The target is the hydrogenase maturation nickel metallochaperone HypA from Anaerolineae.

Target sequence: MDRHEQVVRQLVSQACEQANGKPVLEVWLAVALCAELDDKNLHFYWDKWAAGTPCHGAKLHVRQVKYIQECPQCGHIFPANDLHEPCPECNTRHSATLVGEDCVLLERIATYEGR

Starting minibinder: NSSNYSPSTRRRLFAQVEVILDALESVLRRNGLSTRRVQAAKRSKSQSPDDRAEVIRALTMRAYRRTSDPEAKADLEAVLDMIDRLERDMRRAQ

Predicted structure:
């Protein structure tokens, strides 16, 4: 099974569970840099697997997510393309990752009455 | 992380970032959530508007996923909508 298809099947299932039977109007996905997933293929498989579910016809928003790091020395919070980038304020290495370690994340959904 | 904004555009975008940071802080306080990282982000004035928008979104999403209170989630969704509008304005300005 195509990796995009496998990921989308799981995301559609998650969105439907979160919707709890309500029609889904919009869905937001965050794709980490490490995932190497194509936006066009995500939309294609989303339309395929959302059909016949509460997610059918939902507007799909896909965005690329950088790592968001927190400096242990000075507390500066910054986006990074690489886990090993030093803090731009104090040049300390070993920043902690707040966001971006998940390959794909279902960020939120908008439902008919639960937005 | 450099951007091609004019000085007046950059100033306007920074002002919008500050409004969103204040809104996020207010939502976090109202819902009994930690404001530590938002306060740290407010101190980081040397960041570009684009980087600050990414940081604010990340902090907002982190809070959103870590709370189960529907009222808190709704408040955080409103902040996400403000961030979406800022990012559209940033794209138009480039």
């Amino acid at each position: 099974m195509d990796r995009h298809e496998q990921v989308v099947r799981q995301l559609v299932s998650q969105a439907c569970e979160q919707a709890n039977g309500k029609p889904v109007l919009e869905v937001w996905l965050a794709v980490a840099l490490c995932a190497e997933l194509d936006d066009k293929n995500l939309h294609f498989y989303w339309d395929k697997w959302a059909a016949g579910t509460p997610c059918h016809g939902a507007k799909l928003h896909v965005r690329q997510v950088k790592y968001i790091q927190e400096c242990p020395q000075c507390g500066h919070i910054f986006p990074a393309n690489d886990l090993h980038e030093p803090c731009p304020e104090c040049n300390t290495r070993h920043s902690a990752t707040l966001v971006g370690e998940d390959c794909v994340l279902l960020e939120r959904i908008a439902t008919y009455e639960g937005r | 992380n450099s951007s091609n904004y004019s000085p007046s555009t950059r100033r306007r975008l920074f002002a919008q970032v500050e409004v969103i940071l204040d809104a996020l802080e207010s939502v976090l306080r109202r819902n009994g959530l930690s404001t530590r990282r938002v306060q740290a982000a407010k101190r980081s004035k040397s960041q570009s508007p684009d980087d600050r928008a990414e940081v604010i979104r990340a902090l907002t999403m982190r809070a959103y996923r870590r709370t189960s209170d529907p009222e808190a989630k709704a408040d955080l969704e409103a902040v996400l909508d403000m961030i979406d509008r800022l990012e559209r304005d940033m794209r138009r300005a480039q």

All structures and binding effects here come from computation, not from measurement.

The first mutant is V17I, in helix 1 of the binder, where Val17 makes no steady contact with the target. Predicted binding is about the same. Ile17 makes no steady contact either, so its extra methyl group probably has little to act on. The starting design remains the baseline.

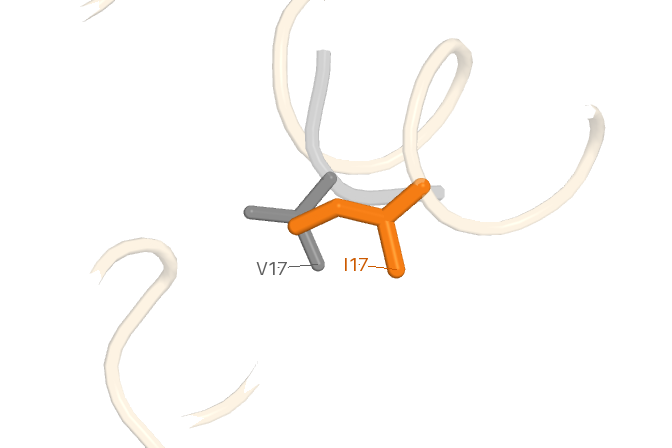
V17I, with no target residue near enough to draw; close-ups show the old side chain in gray, the new one in orange and target residues in blue. These views use one predicted model apiece and draw its polar contacts as dashes; some don't hold up in repeat predictions, and the text doesn't count them.

R62M changes an arginine in helix 3 that only grazes the target's Leu98. This mutant is predicted to bind better and becomes the baseline. Met62 packs against both Leu98 and Val99 on a target strand. A flexible, nonpolar side chain likely suits these two aliphatic residues better than one ending in a charged group that is costly to take out of water.

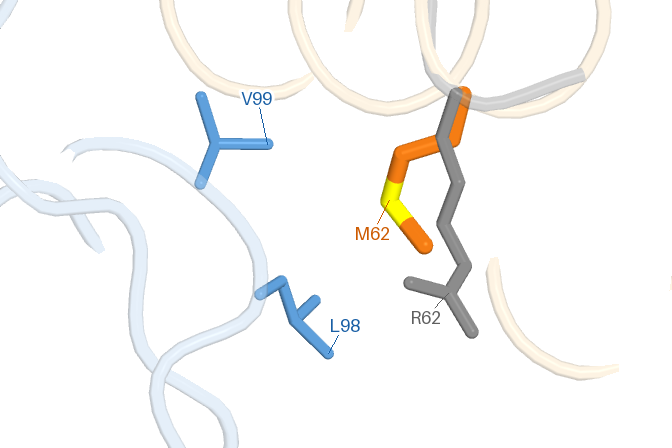
R62M with the target's Leu98 and Val99.

In helix 2, R37M replaces an arginine that forms a salt bridge with the target's Glu70 and lies against Ile77 and Leu98. The edit is computed to be unfavorable, so Arg37 stays. Methionine keeps both hydrophobic contacts but cannot make the salt bridge, and another, from the binder's Glu54 to the target's Lys66, also disappears. Arginine seems to do two jobs here, packing with its stem and pairing with its tip.

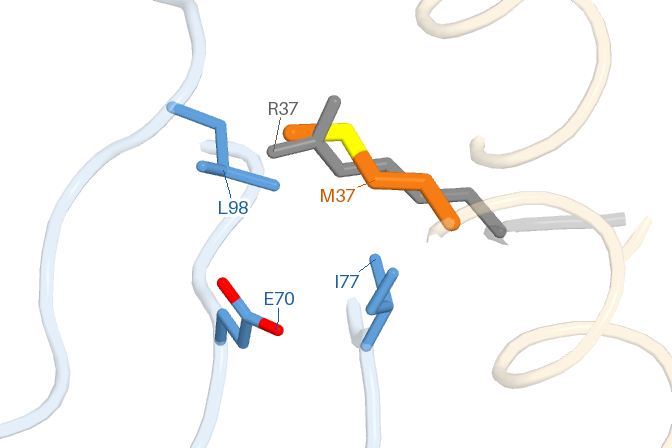
R37M with the target's Glu70, Ile77 and Leu98.

D51A shortens a helix 3 residue that rests on the target's Pro79. No real change in binding is predicted, and the baseline keeps Asp51. Alanine still packs on Pro79, which suggests that this contact doesn't need the carboxylate.

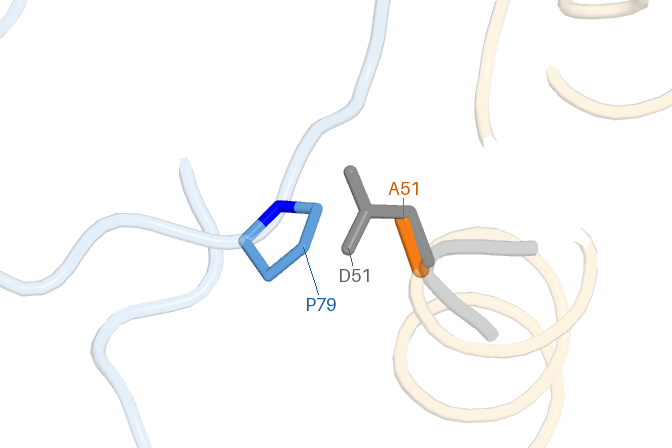
D51A with the target's Pro79.

Further along helix 3, Y64H swaps out a tyrosine that packs against the target's Arg108. The mutant is predicted to bind worse and is set aside. His64 holds no steady contact with the target. Tyrosine offers a broad aromatic face for an arginine to lie on, and the smaller, more polar imidazole is probably a poor substitute.

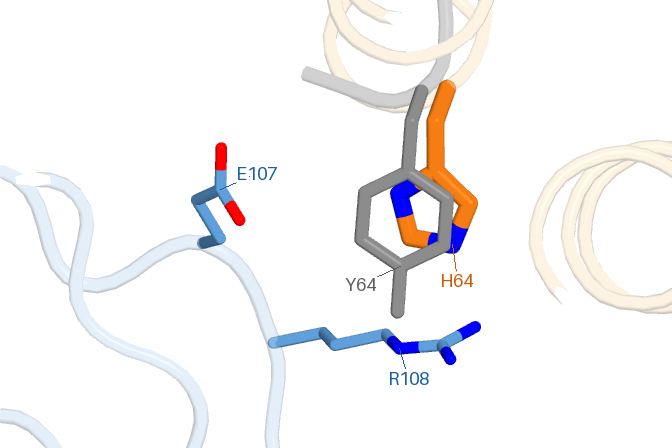
Y64H with the target's Glu107 and Arg108.

A58I enlarges a helix 3 alanine that sits against the target's Ile68 and Val99. This is computed to be strongly unfavorable, and Ala58 is retained. Ile58 touches Val65 and Ile68 but not Val99, and the whole binder shifts. Some new packing appears, but the binder's Glu54 loses Lys66 and Pro79, and its Asp81 loses a salt bridge to Arg108. The helix likely sits too close to the target here to fit a branched side chain without moving.

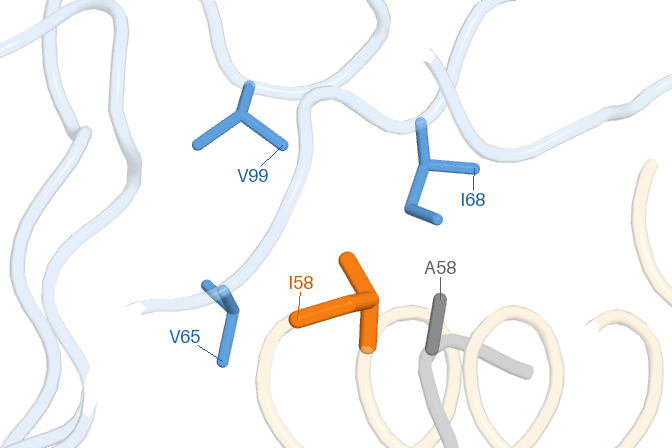
A58I with the target's Val65, Ile68 and Val99.

Next door, L59G removes a leucine side chain that only brushes the target's Ile77. The mutant is predicted to bind far worse and is dropped. It has no reliably modelled binding pose, so there are no new contacts to interpret. Such a light contact hardly explains the loss. Leucine may help hold the binder's own helices together, and glycine also tends to destabilize a helix.

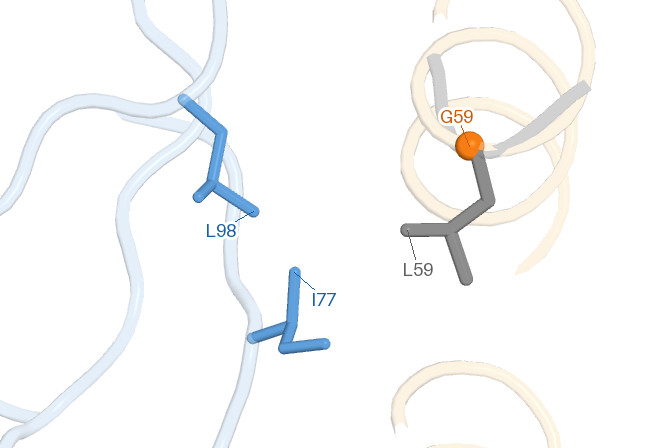
L59G laid onto the baseline's pose, with the target's Ile77 and Leu98.

Y64R puts arginine in place of the binder tyrosine that lies on the target's Arg108. Worse binding is predicted, so the baseline is unchanged. Arg64 hydrogen-bonds to the backbone of Leu106 and Glu107, and the binder's Arg65 gains a salt bridge with Asp102. However, the packing on Arg108 is gone, as are the contacts from the binder's Glu54 to Lys66 and from its Arg57 to Arg63. The new polar bonds apparently don't make up for these losses.

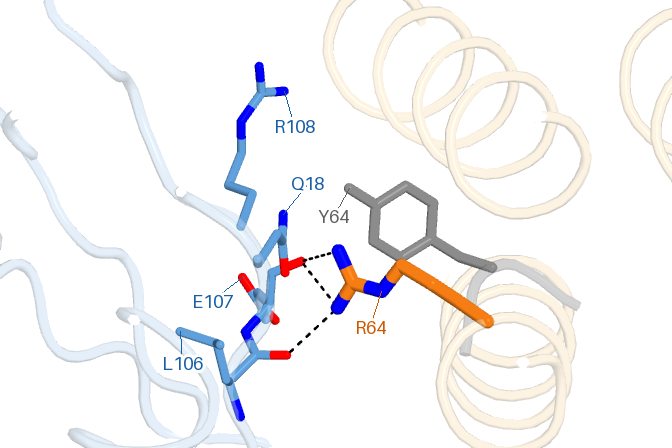
Y64R with the target's Gln18, Leu106, Glu107 and Arg108.

In helix 4, E77W replaces a glutamate that packs against the target's Arg108. The edit is computed to be favorable and joins R62M in the baseline. The binder's Trp77 keeps that contact and also reaches the target's Trp28, Ile109, Ala110 and Arg115. The large indole probably covers a surface that glutamate left open, and it suits both nonpolar neighbors and arginines. The gain comes even though the binder's Asp81 loses its salt bridge to Arg108 and its Arg57 now lies near that same positive charge.

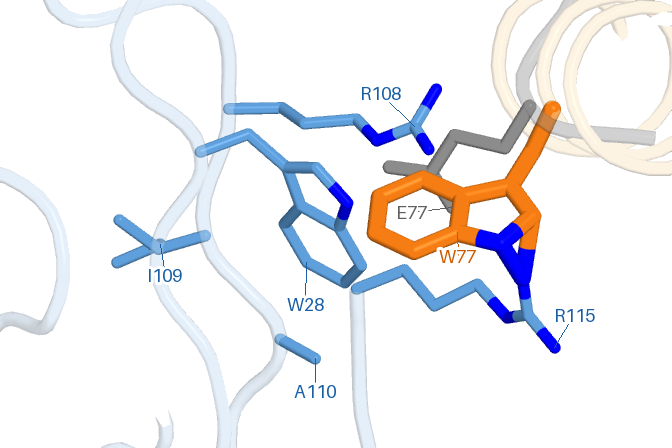
E77W with the target's Trp28, Arg108, Ile109, Ala110 and Arg115.

R36E reverses the charge of a helix 2 arginine that forms a salt bridge with the target's Glu70. Binding is predicted to be essentially unchanged, and the edit isn't carried forward. Glu36 has no steady target contact, and the binder's Trp77 slips off Arg115. The salt bridge from position 36 seems dispensable, perhaps because the neighboring Arg37 also pairs with Glu70.

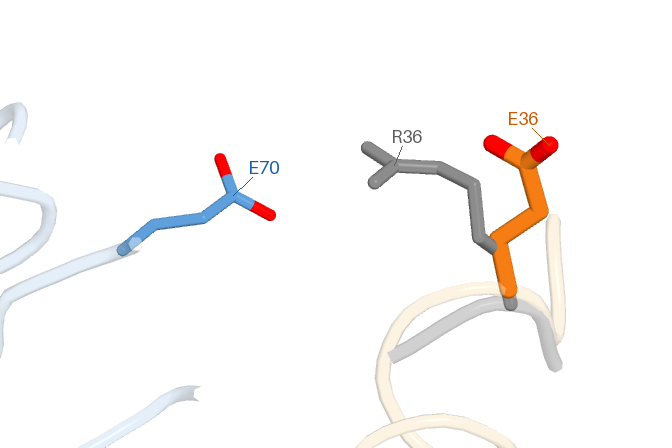
R36E with the target's Glu70.

L59W puts a tryptophan where the binder's leucine lightly touches the target's Ile77 and Leu98. This mutant is predicted to bind much worse, so Leu59 stays. Trp59 packs on Ile77, but the binder's Met62 loses Leu98, and new contacts from Gln47 to the target's His76 and from Asp51 to its Lys66 evidently don't compensate. Together with the glycine result, this suggests a space that needs filling but has room only for something about the size of leucine.

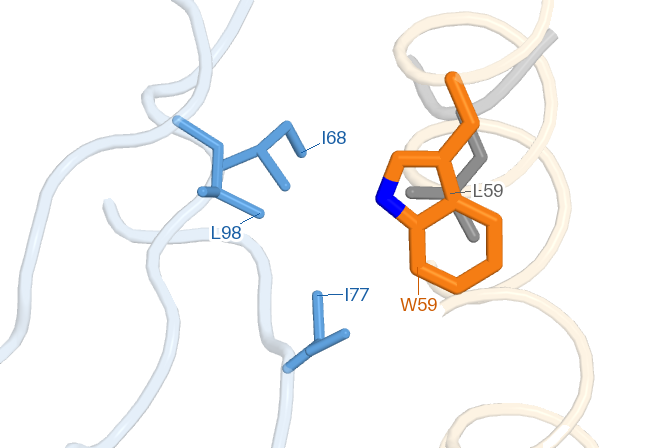
L59W with the target's Ile68, Ile77 and Leu98.

R57H changes a helix 3 arginine that packs on the target's Arg63, with its positive charge close to both Arg63 and Arg108. The mutant is predicted to bind better and is the new baseline, alongside R62M and E77W. His57 keeps the packing and adds a hydrogen bond to Arg63, while the binder's Gln47 gains contact with the target's His76. A mostly neutral histidine likely relieves the repulsion, and its ring nitrogen can accept a hydrogen bond from arginine.

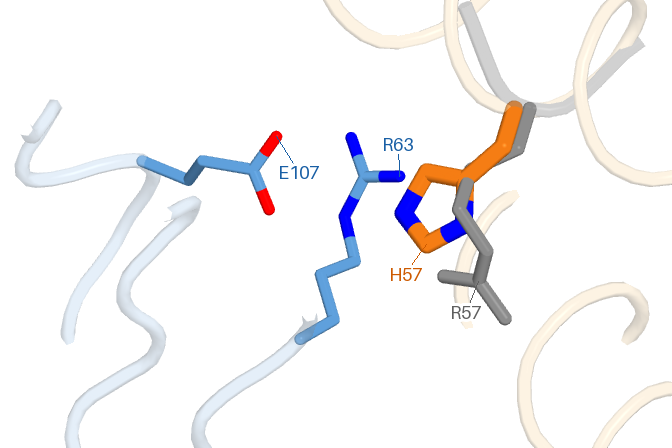
R57H with the target's Arg63 and Glu107.

L80N makes a polar residue of a helix 4 leucine that lies against the target's Arg108. It is computed to be unfavorable and is not kept. Asn80 makes no steady contact. The binder's Asp84 and Glu87 gain salt bridges to Arg63, but its Leu59 leaves Ile77, Arg65 loses a hydrogen bond to the Leu106 backbone, and Trp77 leaves Ile109. Leucine probably helps seat helix 4 through nonpolar contact that asparagine, also a poorer helix former, can't provide.

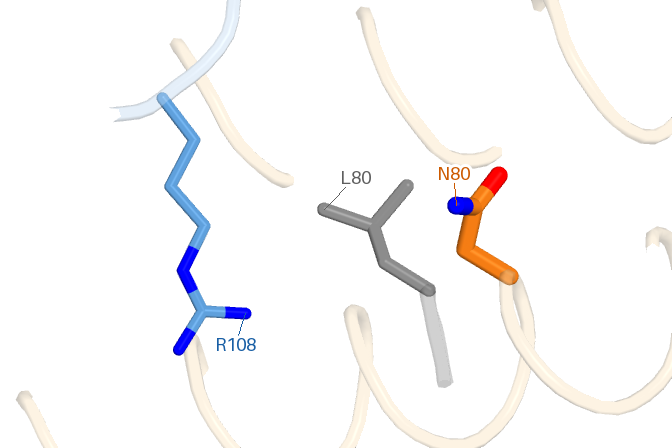
L80N with the target's Arg108.

With Y64K, lysine replaces the binder's tyrosine on the target's Arg108. The computed effect is strongly unfavorable, and the baseline stands. Lys64 hydrogen-bonds to the backbone of Glu107 but doesn't pack on Arg108. The binder's Glu87 pairs with Arg63, while Leu59, Arg65 and Trp77 lose the same contacts as in L80N. Losing the ring is the likely problem, possibly compounded by a positive charge beside Arg108, though the contacts don't show why the drop is larger than with arginine, which was tried on an earlier baseline.

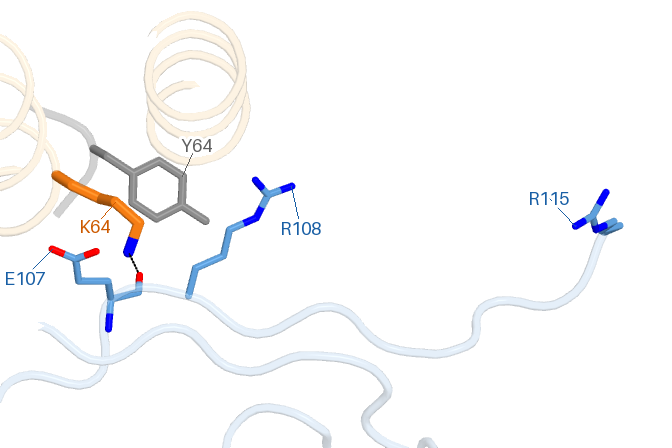
Y64K with the target's Glu107, Arg108 and Arg115.

A58F places an aromatic ring where the binder's alanine meets the target's Ile68 and Val99. The mutant is predicted to bind worse, so alanine stays. Phe58 touches both residues and Leu98 too, but the binder's Met62 comes away from Leu98 and Val99, and its Leu59 from Ile77. As with isoleucine, extra bulk seems to cost the surrounding contacts more than it adds.

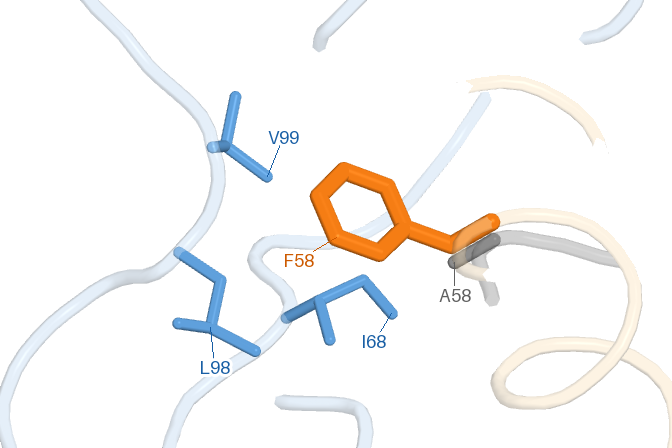
A58F with the target's Ile68, Leu98 and Val99.

R36N substitutes a neutral amide for the binder's arginine at 36, which is paired with the target's Glu70. The prediction is for about the same binding, and Arg36 is left in place. Asn36 has no steady contact with the target. This agrees with R36E in suggesting that the salt bridge contributes little.

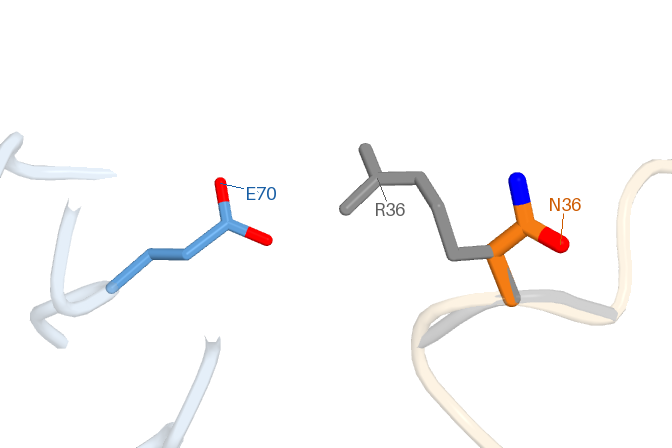
R36N with the target's Glu70.

In the loop between the binder's helices 2 and 3, S44A removes a hydroxyl that hydrogen-bonds to the target's His76. The edit is computed to be neutral and is not adopted. Ala44 only skims His76, and the binder's Ser46 loses its hydrogen bond to Glu89, while its Ala40 picks up contact with Ile77. These loop hydrogen bonds may be worth little because water can satisfy the same groups.

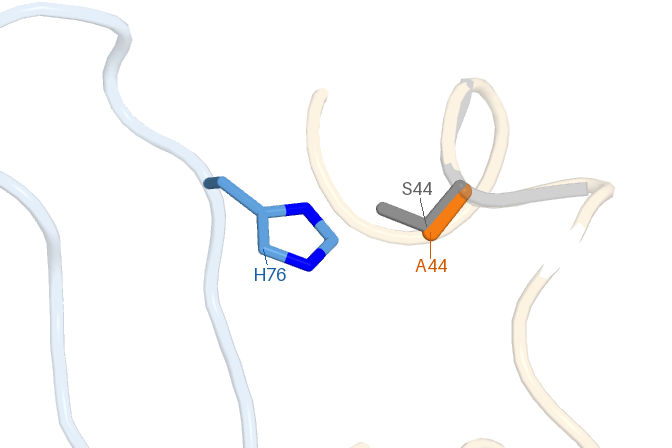
S44A with the target's His76.

S44G takes away the whole side chain of that serine, the binder's hydrogen-bond partner for His76. Predicted binding hardly moves, and the baseline keeps Ser44. Gly44 is only just in contact with His76, and nothing else changes at the interface, which supports the idea that this hydrogen bond is optional.

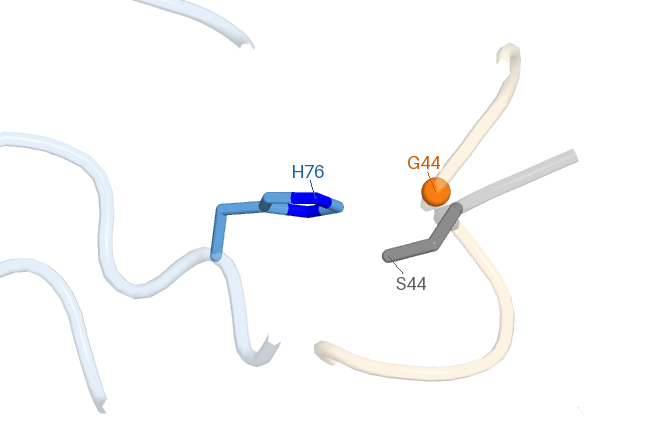
S44G with the target's His76.

Y64G strips the side chain from the binder tyrosine that packs on the target's Arg108. This mutant is predicted to bind worse and is discarded. Gly64 has no steady contact. The binder's His57 and Leu80 pick up Glu107 and its Glu87 pairs with Arg63, but Leu59, Arg65 and Trp77 lose their contacts with the target's Ile77, Leu106 and Trp28, respectively. Histidine, arginine, lysine and glycine all give up the packing on Arg108, so that is the most plausible common cause.

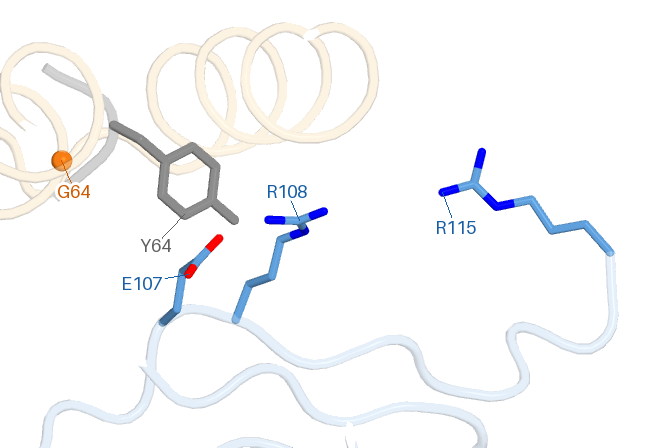
Y64G with the target's Glu107, Arg108 and Arg115.

The best design overall carries R57H, R62M and E77W. It is predicted to bind far better than the starting design, and its interface is modelled with confidence.

Final sequence: NSSNYSPSTRRRLFAQVEVILDALESVLRRNGLSTRRVQAAKRSKSQSPDDRAEVIHALTMMAYRRTSDPEAKADLWAVLDMIDRLERDMRRAQ

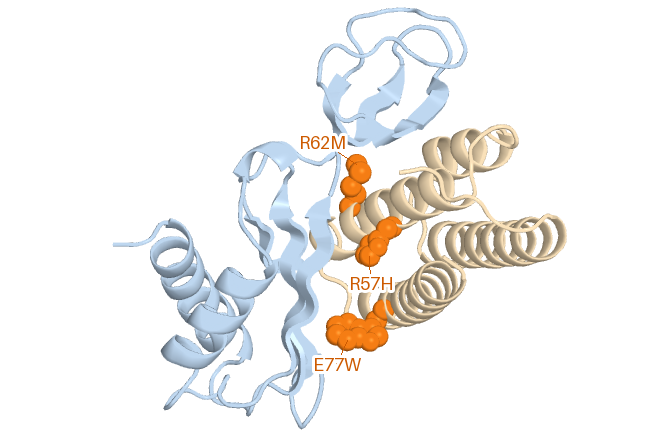
The final complex, with the target in pale blue, the binder in pale orange and the side chains that differ from the start as orange spheres.

For this target, the predictions favor a binder that covers two areas on the strands. One is the hydrophobic patch of Ile68, Ile77, Leu98 and Val99. Against it, the binder does best with a small residue at 58, a medium aliphatic one such as leucine at 59, and a flexible nonpolar one such as methionine at 62. Arginine at 37 suits the edge, where it can both pack and pair with the target's Glu70.

The other area surrounds the target's Arg108. Here the predictions favor aromatic and nonpolar side chains on the binder: tyrosine at 64, leucine at 80, and tryptophan at 77, which extends to the target's Trp28, Ile109, Ala110 and Arg115. Beside the target's Arg63, binder position 57 prefers a neutral hydrogen-bonding residue such as histidine to an arginine.

Binder positions 17, 36, 44 and 51 tolerate the edits tried without a predicted gain. The predictions argue against added bulk at 58, a much larger or smaller residue at 59, losing the charge at 37, placing positive charge near the target's Arg63 and Arg108, and trading the packing at 64 or 80 for polar contacts.